Biochemist: The target is a nucleic-acid-binding protein from the mobile element jockey of Elysia marginata: MADVPVRASPDYFLNTSKGVVSHPDLKTCKEEEFLKKVPGVTFAKHIQIRRGEETIPTNTFILTFDSPTPPTQIKAGYVKFNVRPYVPTPMRCFKCHRFGHGREKCRRKDPICGKCGKVGHAADNCKNYPYCVNCRGDHAASGKECPKYAEEQAILRYRAYNGDTFQQARAAVVLEVAKEVRPRTYAQVTKR

The starting design is a 64-residue minibinder: NPPPKTPAEMTEYMERHAQSGSRSPRELFVDLIRFVRQQGLSPKEVNRLVDRHFEIIKEAKRRQ

How does it sit?

Structural biologist: All the structures and changes in binding here come from computation, not measurement. The binder's second and third helices lie against a largely helical patch of the target. Its F29, V30, I33, V46, V50 and F54 cover a surface that includes the target's A150, A154, I155, Y158 and V173. Binder R26, R34, R37 and D51 form salt bridges with target D164, E180, E151 and R157, respectively.

Biochemist: Would F to M at position 29, with R to P at 34, improve on this baseline?

Structural biologist: No, a large predicted setback, with no reliable placement on the target. Both sit in the second helix, where F29 touched the target's A154, I155, Y158 and V173, and R34 paired with its E180. Proline removes that charge and probably disrupts the helix, though either mutation could be responsible.

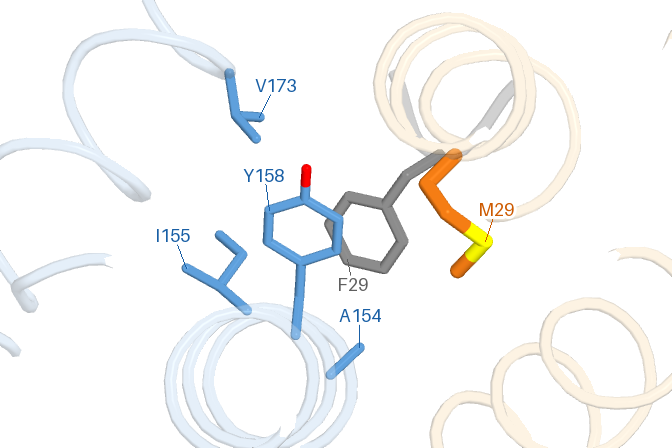
F to M at 29, laid onto the earlier pose near A154, I155, Y158 and V173, with the old side chain gray, the new orange and target residues blue. In every panel, a dashed line is a polar contact in that particular model; the discussion ignores those that don't recur across predictions.

Biochemist: Which way do H to L at position 17 and N to V at 47 push binding?

Structural biologist: Sharply downward in the prediction, leaving the pose uncertain. H17, in the first helix, had no stable target contact, and N47, in the third, only grazed the target's Q153 and R157. Those contacts don't explain the drop.

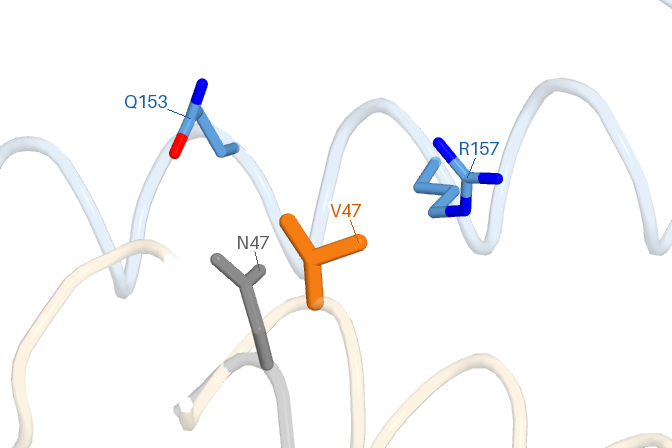
N to V at 47, with target Q153 and R157.

Biochemist: How does N to D at position 47 affect the favourability of binding?

Structural biologist: It is predicted to go down. Aspartate gains a salt bridge and a backbone hydrogen bond with the target's R157, but binder F54 loses its packing there. The new charge may draw that arginine out of a better arrangement.

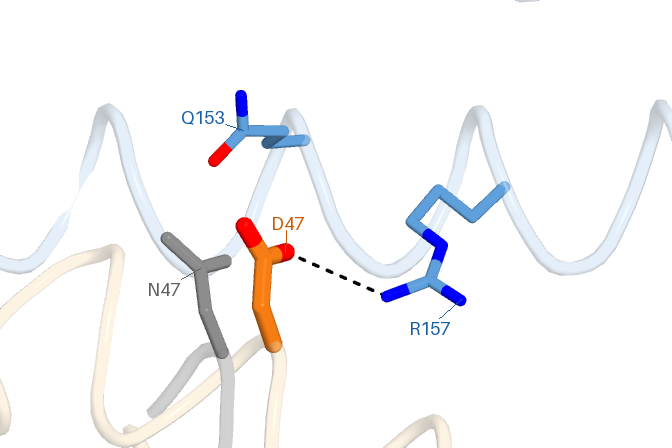
N to D at 47, with target Q153 and R157.

Biochemist: True or false: R to Y at position 37 costs binding.

Structural biologist: True, a heavy loss is predicted, and no convincing pose emerges. From the second helix, R37 lay against the target's E151 and V177 and paired with E151. Despite the target's positive K148 nearby, that salt bridge seems important, and tyrosine cannot supply it.

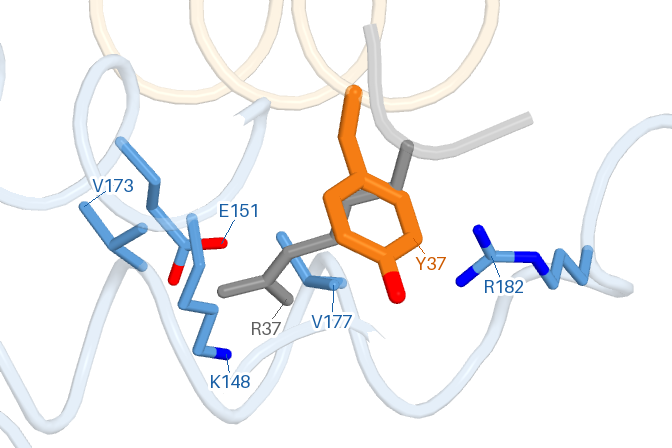
R to Y at 37, with target K148, E151 and V177.

Biochemist: True or false: F to H at position 29, with P to A at 43, makes a weaker binder.

Structural biologist: False; predicted binding barely shifts. The more polar H29 keeps only the target's Y158, while A43, in the third helix, touches its E145 as proline did. Binder R37 and V50 also lose some packing. The mutations might offset each other, and the baseline stays.

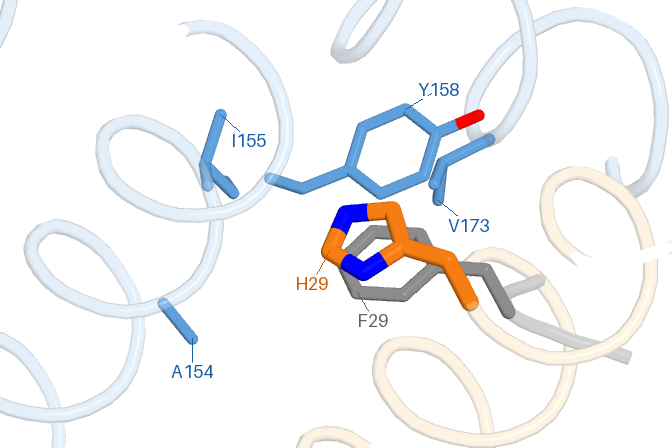
F to H at 29, with target A154, I155, Y158 and V173.

Biochemist: With Q to E at position 38 and H to F at 53, does the variant bind less well?

Structural biologist: No, it is predicted to bind better, and becomes the baseline. Position 38, in the second helix, trades a glancing contact with the target's E180 for one with its R184, a better charge match. In the third helix, F53 settles against target Y158, where histidine had no lasting contact. Either could help, even as binder R26 loses target D164 and V50 loses target R157.

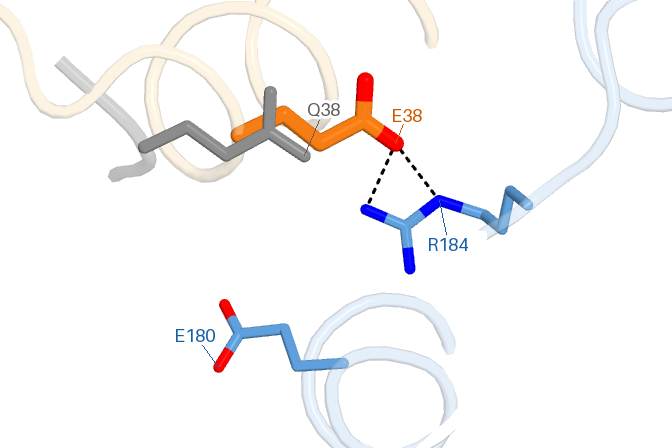
Q to E at 38, with target E180 and R184.

Biochemist: Would D to L at position 31 improve on that new baseline?

Structural biologist: No, the prediction is a lateral move. Neither side chain at this second-helix position engages the target steadily, although the pose shifts and binder R37 slips off target V177.

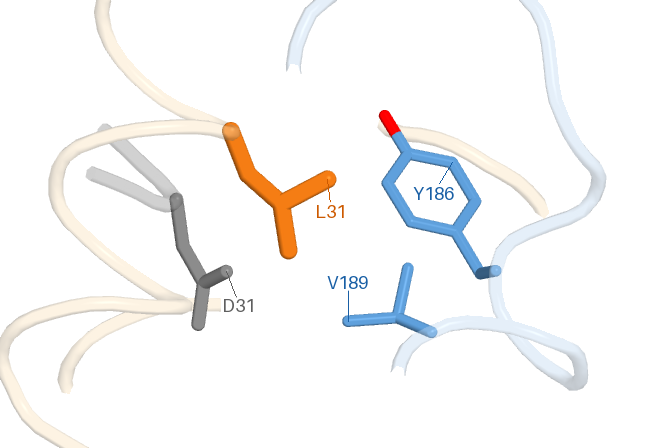
D to L at 31, with target Y186 and V189.

Biochemist: In which direction does F to M at position 53 push binding?

Structural biologist: Downward, by prediction. Methionine only brushes the target's Y158, and the binder shifts, changing contacts at its V30, R37, P43 and V50. A flat, rigid ring probably suits this spot better than a flexible chain.

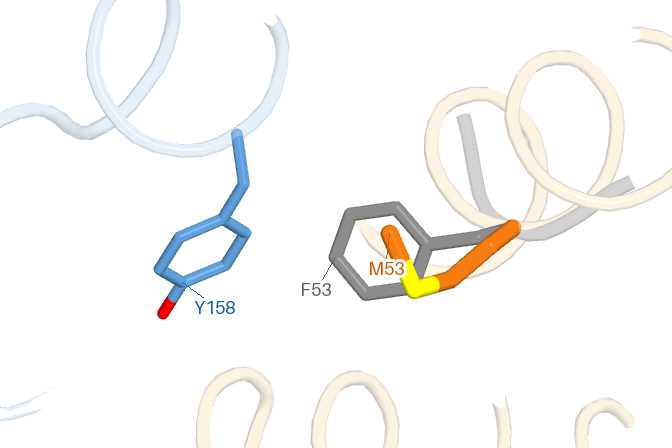
F to M at 53, with target Y158.

Biochemist: What do S to D at position 22 and R to Q at 23 do to the favourability of binding?

Structural biologist: It is predicted to be unaffected. This binder loop had only R23's faint contact with target V189, and neither replacement holds onto the target, so its charge seems to matter little.

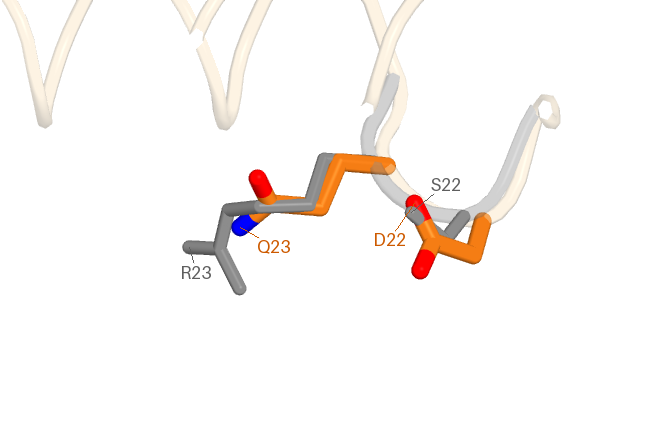
S to D at 22 and R to Q at 23, with the old binder laid onto the new pose and no target residue close enough to draw.

Biochemist: True or false: V to F at position 46, with F to L at 54, costs binding.

Structural biologist: False; predicted binding is retained. In the third helix, the larger F46 reaches beyond the target's A150 to E151 and A154. L54 keeps target R157 and Y161 but gives up Y158, and binder P43 loses target C146. Gains and losses may cancel.

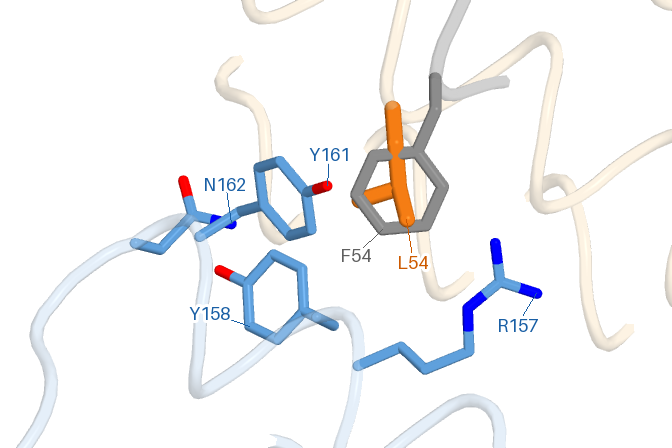
F to L at 54, with target R157, Y158 and Y161.

Biochemist: True or false: P to W at position 3 weakens the binder.

Structural biologist: False; computed binding hardly moves. Proline, in the binder's N-terminal tail, rested on target Y186, while tryptophan finds no steady partner. Binder R26 regains its bridge to target D164, with no net benefit.

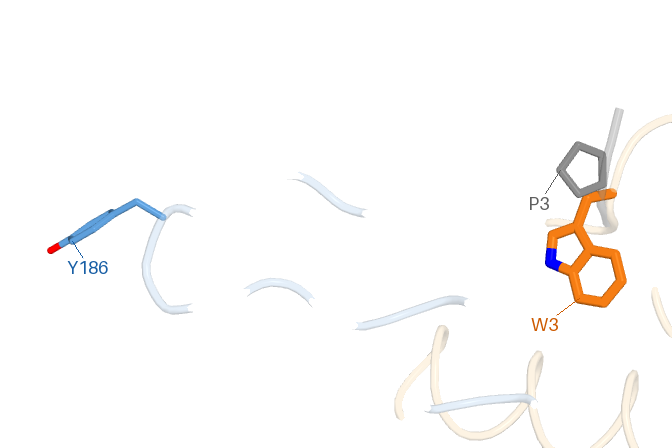
P to W at 3, with target Y186.

Biochemist: Does R to I at position 26 bind less well than the baseline?

Structural biologist: No, just as well in the model. Arginine, early in the second helix, only skimmed the target's Y158 and A172. Isoleucine nestles against Y158 and A169, with a backbone hydrogen bond to Y158, yet the closer fit brings no gain.

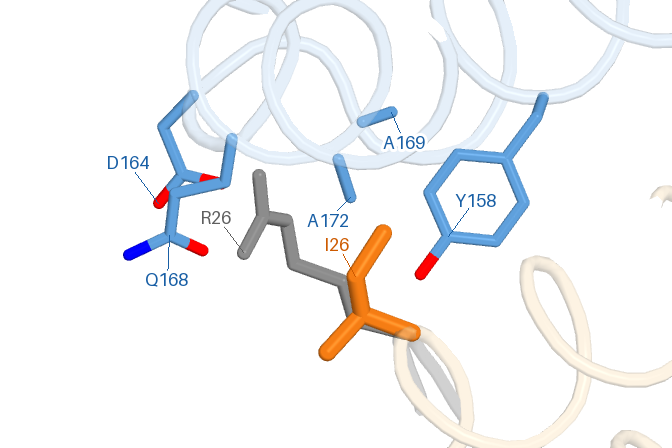
R to I at 26, with target Y158, A169 and A172.

Biochemist: Would D to P at position 51, with F to L at 54, be an improvement?

Structural biologist: No, a major predicted setback. P51 touches the target's R157 but cannot form the salt bridge, the pose moves, and binder F53 leaves target Y158. L54 keeps phenylalanine's partners and was tolerated in another pairing, so I suspect proline, which can also distort the third helix.

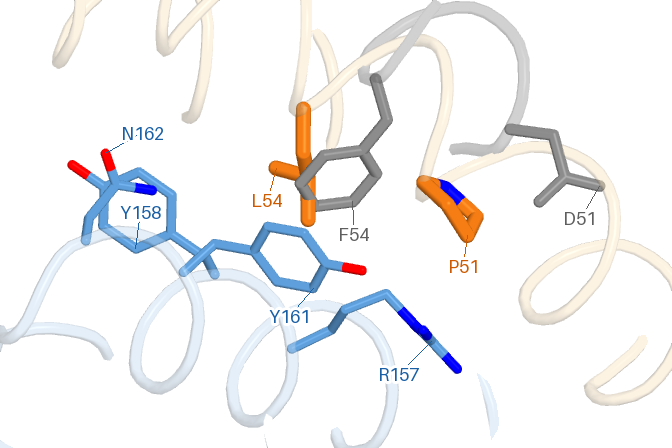
D to P at 51 and F to L at 54, with target R157, Y158 and Y161.

Biochemist: Where do P to Y at position 3 and F to Y at 53 push binding?

Structural biologist: Nowhere much, as predicted binding stays put. Y3 loses target Y186, and Y53 only grazes target Y158, which binder R26 now leans on. Methionine also grazed it from position 53 and fared worse, so keeping the ring may matter beyond that contact.

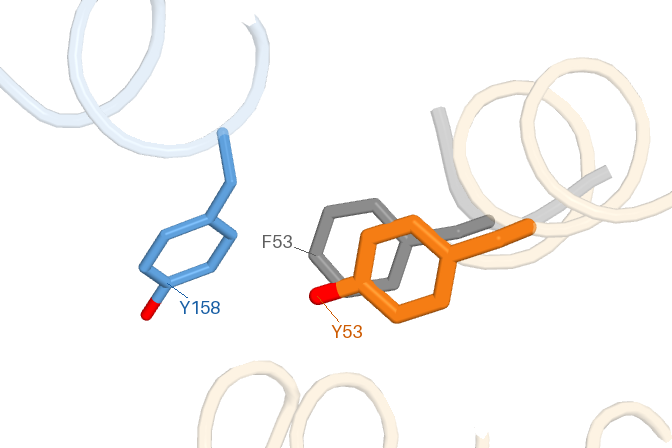
F to Y at 53, with target Y158.

Biochemist: How do R to E at position 26 and R to Q at 63 affect the favourability of binding?

Structural biologist: The model leaves it essentially unchanged, though the pose shifts. E26 makes a backbone hydrogen bond with target Y158, while position 63, at the third helix's end, stays clear of the target. Position 26 apparently accepts either charge.

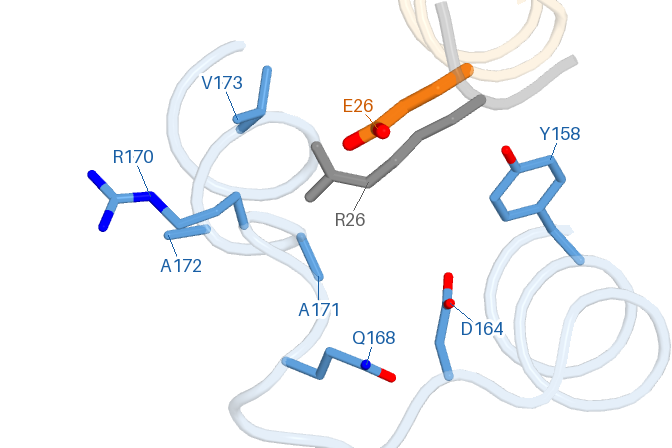
R to E at 26, with target Y158, D164 and A172.

Biochemist: True or false: L to M at position 41, with F to P at 53, costs binding.

Structural biologist: True, the predicted loss is large, with no dependable pose. L41, in a binder loop, made only slight contact with target P147. P53 is the likelier cause, since it removes the ring against target Y158 and interrupts a helix, but the two aren't separated.

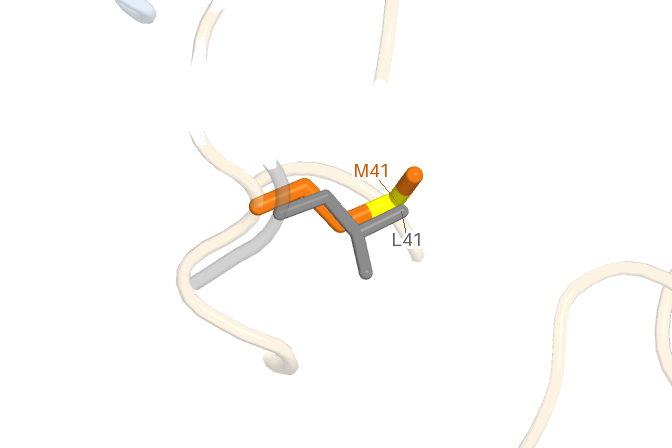
L to M at 41, laid onto the earlier pose, with no target residue close enough to draw.

Biochemist: True or false: P to A at position 43, on its own, makes a weaker binder.

Structural biologist: False, it is predicted to bind more strongly, and is carried forward. In the baseline, proline touched the target's E145, C146 and P147, while alanine keeps only E145, so contacts don't explain the gain. Perhaps the helix start settles more easily. Its earlier neutral showing came alongside H29, on a different baseline.

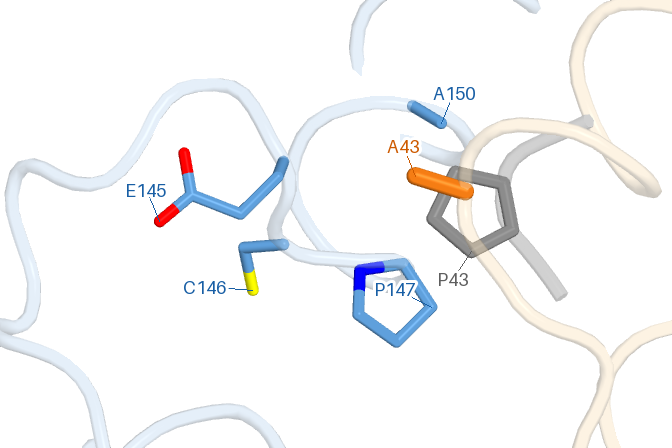
P to A at 43, with target E145, C146 and P147.

Biochemist: Which design comes out best?

Structural biologist: That last variant, with Q to E at 38, P to A at 43 and H to F at 53. It has a confidently modelled interface and is predicted to bind better than the start: NPPPKTPAEMTEYMERHAQSGSRSPRELFVDLIRFVREQGLSAKEVNRLVDRFFEIIKEAKRRQ

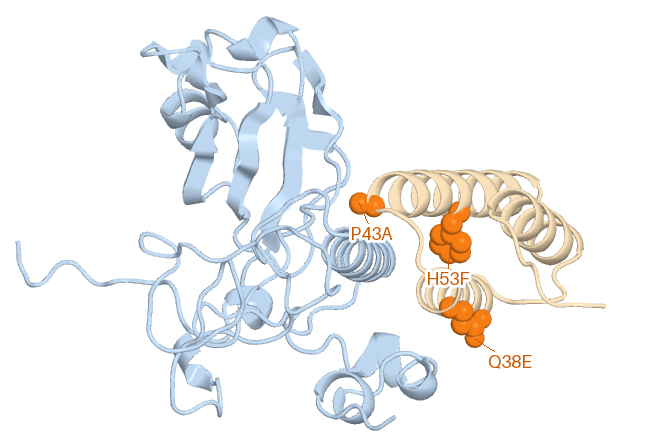
The final complex, with the target pale blue, the binder pale orange and side chains that differ from the start as orange spheres.

Biochemist: So what does this target want from a binder?

Structural biologist: The predictions favor two intact helices presenting a hydrophobic face. Binder F29, I33, V46, V50 and F54 cover the target's helix from A150 to Y158, with a phenyl ring at 53 beside Y158 and a small alanine at 43 against E145. Around them, they favor arginine at 37 for target E151, arginine at 34 for target E180 and aspartate at 51 for target R157, though only position 37 is tested alone. E38 stays, its own contribution unresolved, while binder positions 3, 22, 23, 26, 31 and 63 look permissive.

The predictions argue against prolines within the contacting helices, tyrosine at 37, methionine at 53 and another acid at 47. Extra contacts alone are no promise of better predicted binding.